# Nanobody replacements against ribonuclease VapC

The binder covers a mostly helical surface of ribonuclease VapC from Pseudomonadota, including neighbouring loops and a little strand.

Target sequence: MIILDTNVVSELMKAEPDEQVIAWLGQQPVASLFTTTITQAEIFYGLSLLPEGRRKQALLEAANLMFIEDLADRILSFDASAAMSYSDILGERRRAGKTMSQFNAQIAAIAQSRGAKLATRNVKDFIDSGIDIVDPWRR

Starting nanobody: EVQLVESGGGLVQPGGSLTLSCAASGFDFESYGMAWYRQAPGKKRELVAFISRDGNTKYMDSVKGRFTISRDNAKNSVYLQMNSLRAEDTAVYYCAARRPFISLYSWGQGTLVTVSS

Predicted starting complex, target first:
Amino acid sequence: MIILDTNVVSELMKAEPDEQVIAWLGQQPVASLFTTTITQAEIFYGLSLLPEGRRKQALLEAANLMFIEDLADRILSFDASAAMSYSDILGERRRAGKTMSQFNAQIAAIAQSRGAKLATRNVKDFIDSGIDIVDPWRR
Amino acid sequence: EVQLVESGGGLVQPGGSLTLSCAASGFDFESYGMAWYRQAPGKKRELVAFISRDGNTKYMDSVKGRFTISRDNAKNSVYLQMNSLRAEDTAVYYCAARRPFISLYSWGQGTLVTVSS
Repeated sequence: MIILDTNVVSELMKAEPDEQVIAWLGQQPVASLFTTTITQAEIFYGLSLLPEGRRKQALLEAANLMFIEDLADRILSFDASAAMSYSDILGERRRAGKTMSQFNAQIAAIAQSRGAKLATRNVKDFIDSGIDIVDPWRR
Repeated sequence: EVQLVESGGGLVQPGGSLTLSCAASGFDFESYGMAWYRQAPGKKRELVAFISRDGNTKYMDSVKGRFTISRDNAKNSVYLQMNSLRAEDTAVYYCAARRPFISLYSWGQGTLVTVSS
């Protein structure tokens, strides 16, 4: 189980995604790829800020297809199980002398509660949090 | 190289039926979602029907109950059965392939459907 962070999902929605990310994705079983409702909210909010036009509509269509079809039944919520992991995540970061945003802590808590890896470009935002991290850009 | 070749377009009377076919080659067909798009003169290209690699379907509202998308993985082919055709269905119909998690589309050349008395 691999959870795609917002920056990975955003990259895959581009007209010309990074070739290293595409190659990494092609090595992963599709059934092992998940995301979070936190990422879903961030993506659609970011799209809402775009000016009306062809670019916005193309990205909305891509986002809808990705979340409805590609990630069908693989969008994880911050549930009670993840809530139990939340304090451990922040505790690991605090012991390492590091802070963590509430959104990142929730994503990390979801990953820990499921025994999942987190795919992200922002490794520093999640390192020393007690979860396994993979950077699809650094292979 | 990805190739998508549409066929089955033509002239049909209102209320008639057509079956569009799309033959695919140059990629692992079973791993892709497939779609039919259409473009009427002076209008934007619009999604008509989508079928996922797992066989899940979606339709635009105006064609629900009249059009059926299907796929045959053994023949690397996708089909659009169009029933109860209306004048507003007149368009060039395009086959498209979508790789999971990638927004890139491969397009066919299109096939013209004309619904006229």

All structures and outcomes here are computed predictions, untested by experiment. Numbering is sequential along each chain. Replaced residues belong to the binder, and the residues they touch belong to the target. Each trial modifies the template, the best design so far.

1. The starting template has no reliable pose, so its contacts are unknown. Do Ser52Phe in CDR2 and Ile102Leu and Tyr105Phe in CDR3 improve or worsen predicted binding? Neither; the set looks neutral. The pose remains uncertain, and the template stays.

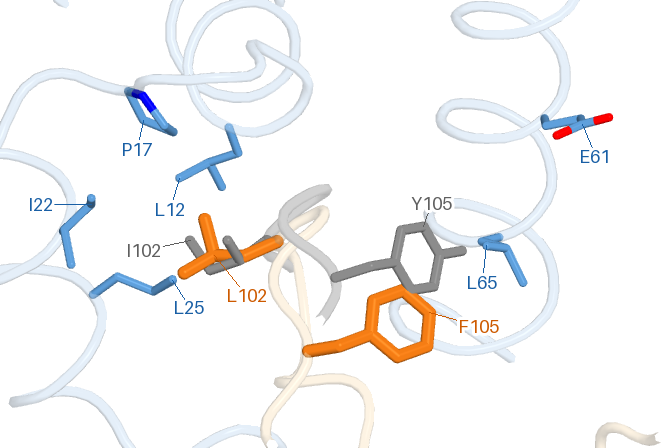
Ile102Leu and Tyr105Phe, old side chains gray and new orange, with target Leu12, Ile22 and Leu65 in blue. These views use one predicted model apiece and draw its polar contacts as dashes; the description keeps to bonds found in a majority of the models.

2. Do Phe50Leu in CDR2 and Arg99Glu and Phe101Tyr in CDR3, also without known contacts, strengthen binding? No, predicted binding gets weaker, and they are dropped. There is no dependable structure to explain why.

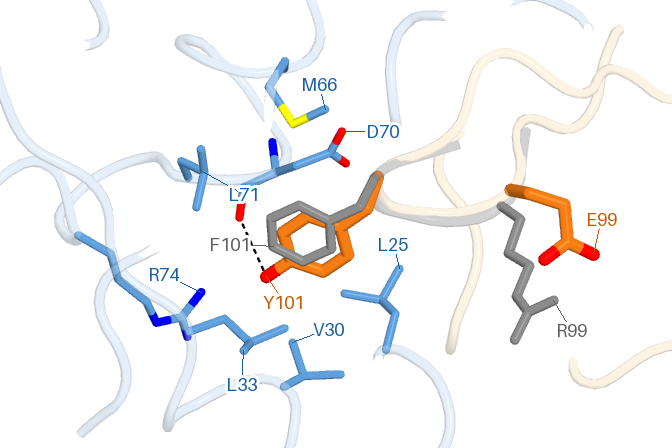
Phe101Tyr and Arg99Glu with target Leu25, Leu33 and Asp70.

3. Do Phe50Asp, Ile102Trp and Ser103Val, in the same unplaced loops, give better affinity than the template has? No, poorer predicted affinity. Again no trustworthy pose offers a reason, and the template stands.

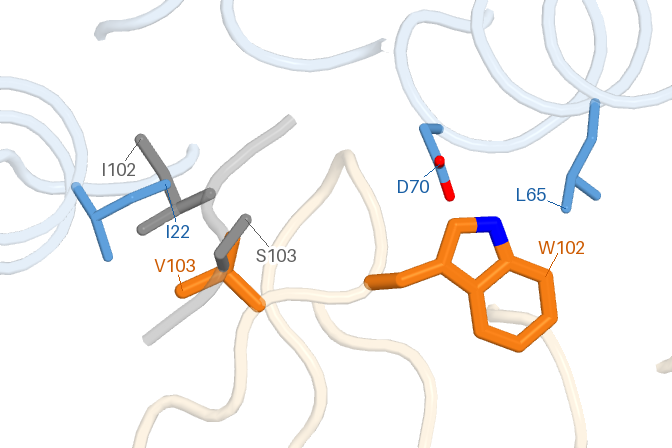
Ser103Val and Ile102Trp with target Ile22, Leu65 and Asp70, the old binder overlaid on the new pose.

4. With CDR3's contacts still unknown, do Ile102Ser, Ser103Ile and Leu104Ser leave binding better or worse? Better, by prediction, and this becomes the template. A pose emerges in which Ile103 rests against target Met13 and Ala62, while neither serine makes lasting contact. Shifting the hydrophobic side chain to 103 may align it with that nonpolar patch, though no replacement is tested alone.

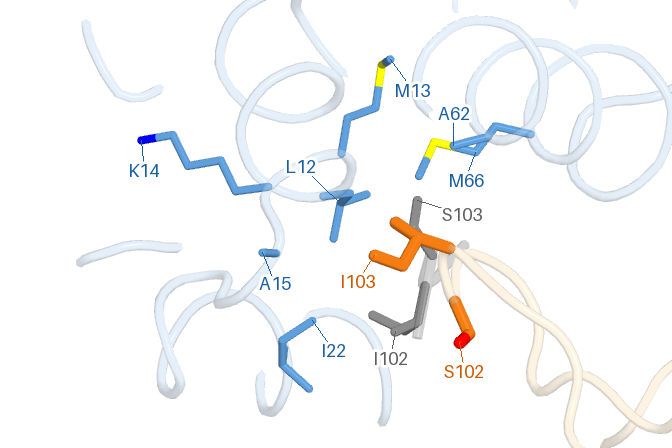
Ser103Ile and Ile102Ser with target Met13, Ala62 and Met66.

5. Gly33 in CDR1 and Asn56 in CDR2 have no steady partners, while Lys58 in CDR2 lies against target Ile68. Will Gly33Ser, Asn56Ser and Lys58Arg let the binder engage more strongly? Yes, far more strongly in the model, and all are carried forward. Ser33 grazes Asp70, Ser56 stays free, and Arg58 brushes Ile68, Ala72 and Asp73. Elsewhere, the binder's framework Tyr37 gains a hydrogen bond to Glu69, its Asp54 meets Val30, and its Arg99 meets Ile22. The benefit may therefore come from better overall seating.

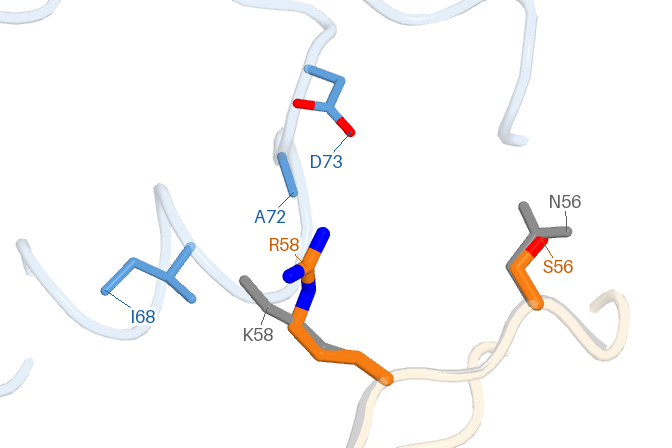
Lys58Arg and Asn56Ser with target Ile68, Ala72 and Asp73, the old binder overlaid on the new pose.

6. Asp54 touches target Val30, Arg58 skims the Ala72 region, and Tyr105 hydrogen-bonds to Glu69. What are Asp54Glu, Arg58Gly and Tyr105Met likely to do to binding? They are predicted to diminish it greatly, so the template stays. Glu54 only grazes Val30, Gly58 loses contact, and Met105 brushes Leu65. The pose shifts, and although binder Ser33 gains a hydrogen bond to Glu69, both tyrosine bonds to that carboxylate disappear, plausibly contributing to the loss.

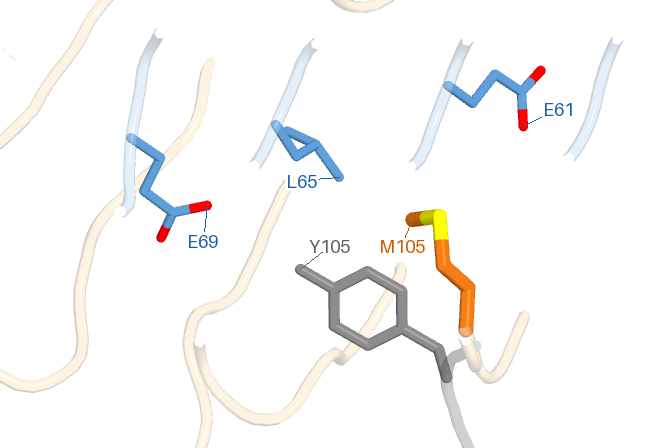
Tyr105Met with target Glu61, Leu65 and Glu69.

7. Phe101 nestles among target Leu4, Leu12, Leu25, Leu33, Met66 and Leu71, its backbone hydrogen-bonding to Asp70. Arg58 and Ser102 make only glancing contacts. Do Arg58Trp, Phe101Leu and Ser102Met improve or worsen predicted binding? They worsen it greatly and are discarded. No reliable pose remains. Leucine may underfill the hydrophobic pocket, though the other two replacements could also interfere.

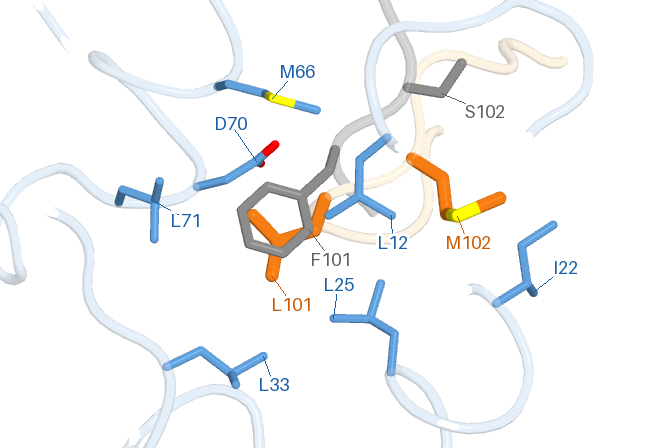
Phe101Leu and Ser102Met with target Leu12, Leu25, Met66 and Leu71.

8. Ser33 grazes target Asp70, Phe101 fills the pocket, and Ile103 covers Met13 and Ala62. Do Ser33Gln, Phe101Asn and Ile103Thr strengthen binding? No, predicted binding gets much weaker, and the template stays. The binder cannot be placed with confidence, probably because two hydrophobic anchors become smaller and more polar together.

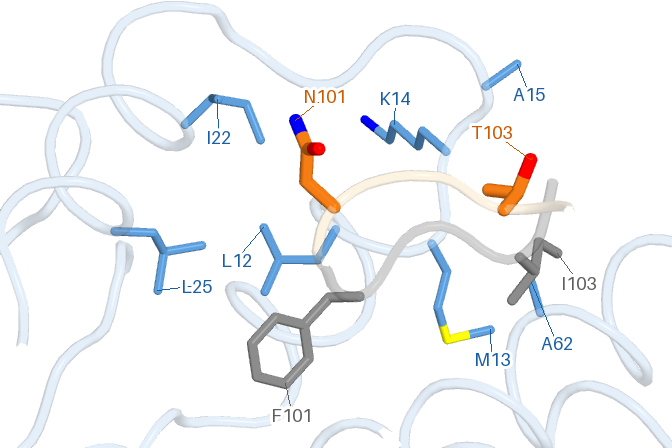
Phe101Asn and Ile103Thr with target Leu12, Met13 and Ala62.

9. Arg53 in CDR2 hydrogen-bonds to the target backbone at Leu25 and Gln28, Arg99 does so at Leu12 and Lys14, and Phe101 occupies the pocket. Do Arg53Lys, Arg99Gln and Phe101His give better affinity? No, far poorer predicted affinity, so none is kept. The pose is again unresolved. Histidine is aromatic but may be too polar for the surrounding leucines, and losing the arginines could add to the cost.

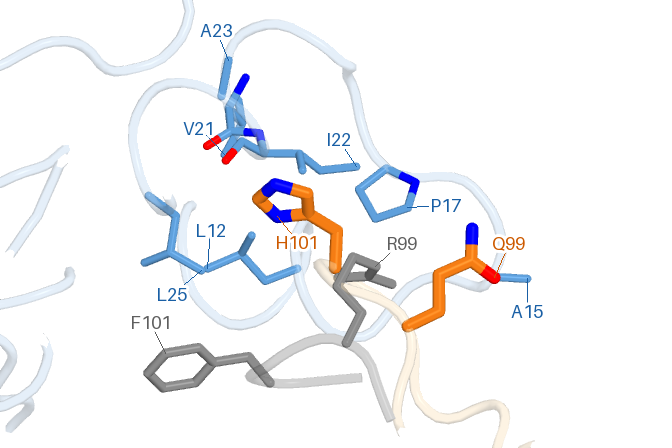
Phe101His and Arg99Gln with target Leu12, Ile22 and Leu25, the variant overlaid on the earlier pose.

10. Besides its backbone bonds, Arg53 leans on target Val30, while Arg58 just reaches Ile68, Ala72 and Asp73. Do Arg53Ser and Arg58Ile leave binding better or worse? Better in the model, making this the template. Ser53 only grazes Val30, but Ile58 settles against Ala72 and binder Pro100 against Val30. Binder Asp54 and Arg99 lose their packing with Val30 and Ile22, respectively. Compact nonpolar contacts may be worth more here than those of long, flexible arginines.

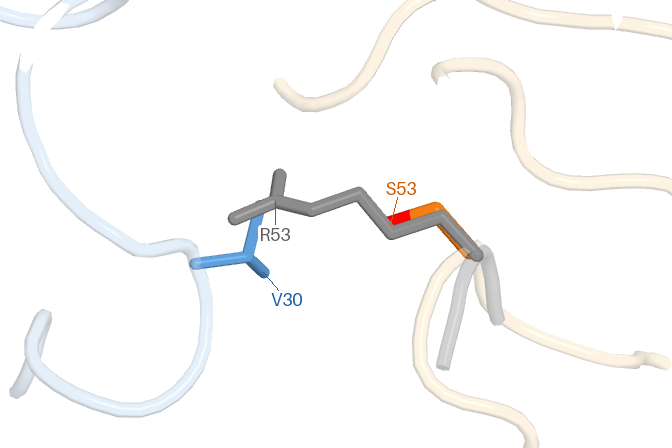
Arg53Ser with target Val30, the old binder overlaid on the new pose.

11. Asp28 in CDR1 has no steady partner, Asp54 brushes target Ala31, and Ile58 covers Ala72. Will Asp28Thr, Asp54Glu and Ile58Gly let the binder engage more strongly? No, far less strongly by prediction, and the template stays. Thr28 remains free, Glu54 reaches Val30 and Ala31, and binder Phe50 picks up Ile68 and Ala72. Gly58 has no side chain to cover the target, which may outweigh those gains.

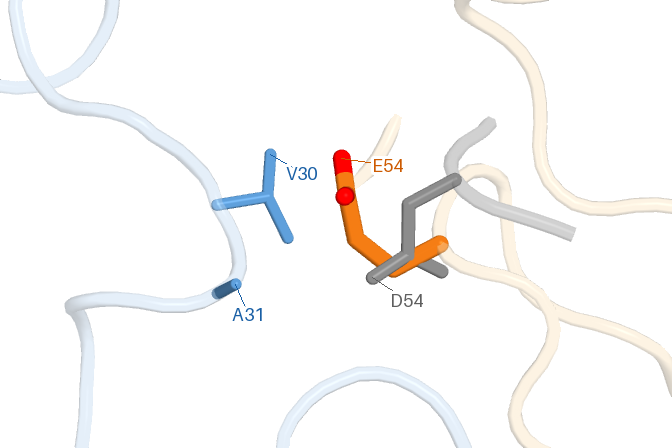
Asp54Glu with target Val30 and Ala31.

12. Glu30 in CDR1, like Asp28, makes no lasting contact, and Asp54 still brushes target Ala31. What are Asp28Thr, Glu30Ser and Asp54Glu likely to do to predicted binding? Likely nothing, so the template stands. Glu54 hydrogen-bonds to the backbone of Val30 and Ala31 without evident benefit, and the CDR1 pair stays free. Since two replacements are shared with trial 11, Ile58Gly is the likeliest cause of that earlier loss.

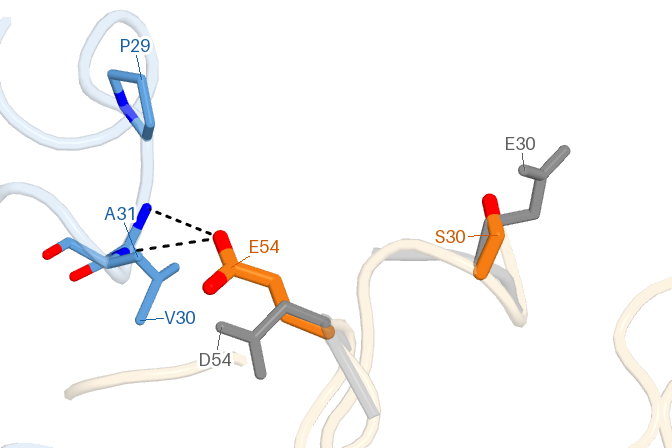
Asp54Glu and Glu30Ser with target Pro29, Val30 and Ala31.

13. Phe50 lies against target Glu69, and Phe101 sits among the leucines. Do Phe50Lys and Phe101Asn improve or worsen predicted binding? They worsen it greatly and are dropped. The binder adopts a different pose, with Lys50 out of steady contact and Asn101 beside Met13 and Ala62. A small amide probably cannot hold the hydrophobic pocket, and the lysine forms no compensating salt bridge.

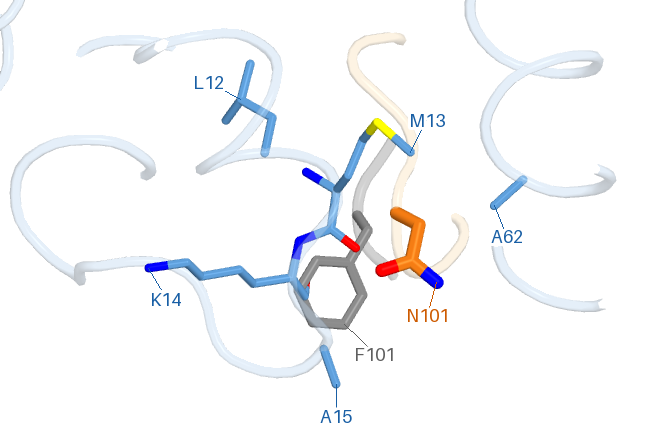
Phe101Asn with target Leu12, Met13 and Ala62, the old binder overlaid on the new pose.

14. Ser53 grazes target Val30, Ile58 covers Ala72, and Tyr105 lies along Leu65 while hydrogen-bonding to Glu69. Do Ser53Thr, Ile58Gly and Tyr105Leu strengthen binding? No, predicted binding gets weaker, and the template stays. Thr53 and Gly58 lack steady partners, Leu105 merely brushes Leu65, and binder Tyr37 also loses its bond to Glu69. Reduced packing and the missing hydroxyl probably both matter.

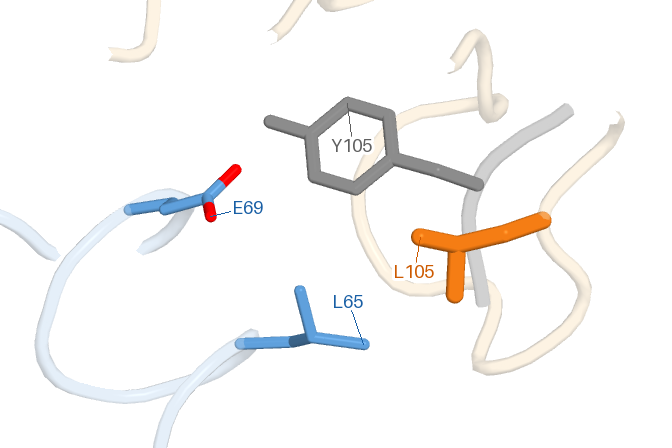
Tyr105Leu with target Leu65 and Glu69.

15. In CDR3, Pro100 rests on target Val30, and Ile103 on Met13 and Ala62. Do Pro100Lys and Ile103Arg give better affinity? No, poorer predicted affinity, and neither is kept. Both retain the old partners. Lys100 adds Gly26 and a hydrogen bond to Gln28's backbone, while Arg103 adds Lys14, Ala15 and a bond to Met13's backbone. The contacts alone do not explain the loss, but confining flexible, charged side chains on nonpolar patches may be costly.

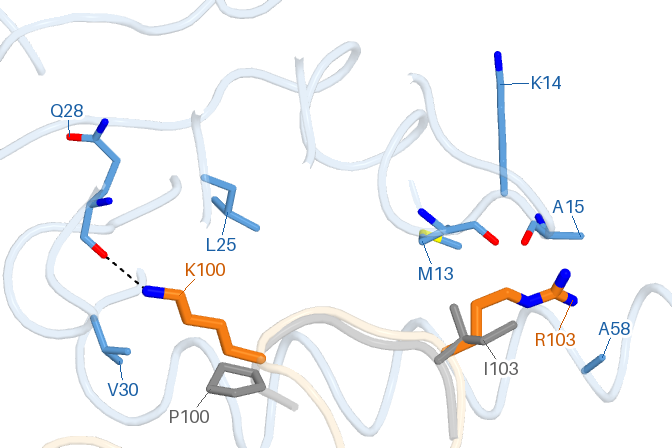
Ile103Arg and Pro100Lys with target Met13, Lys14, Gln28 and Val30.

The best design comes from trial 10 and is predicted to bind far better than the start, with a confidently modelled interface. It carries Gly33Ser, Arg53Ser, Asn56Ser, Lys58Ile, Ile102Ser, Ser103Ile and Leu104Ser.

Final sequence: EVQLVESGGGLVQPGGSLTLSCAASGFDFESYSMAWYRQAPGKKRELVAFISSDGSTIYMDSVKGRFTISRDNAKNSVYLQMNSLRAEDTAVYYCAARRPFSISYSWGQGTLVTVSS

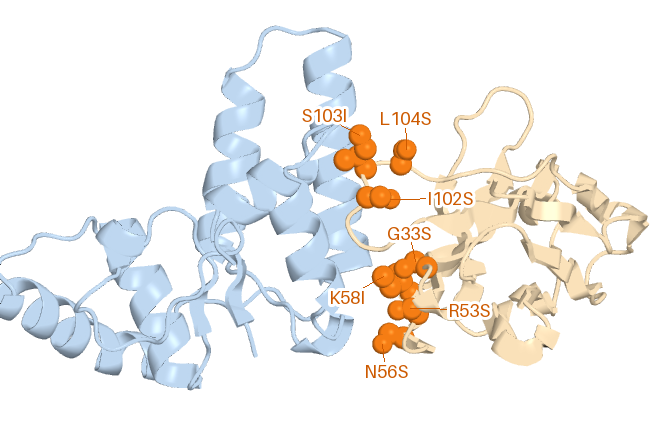
The final complex, target pale blue and binder pale orange, with side chains that differ from the start as orange spheres.

Against this target, the predictions favor a hydrophobic CDR3 anchor: Phe101 among target Leu12, Leu25, Leu33 and Leu71. Around it they favor compact nonpolar side chains, with Ile103 on Met13 and Ala62, Pro100 on Val30, and Ile58 on Ala72. The target's acidic residues take polar partners. Binder Tyr37 and Tyr105 hydrogen-bond to Glu69, which Phe50 also covers, and Arg98, never varied, forms salt bridges with Glu69 and Asp70.

Although replacements always come in groups, the predictions argue against smaller or more polar residues at binder position 101, glycine at 58, methionine or leucine at 105, and long, charged side chains at 100 and 103. Extra hydrogen bonds to the target backbone do not by themselves promise better modelled binding.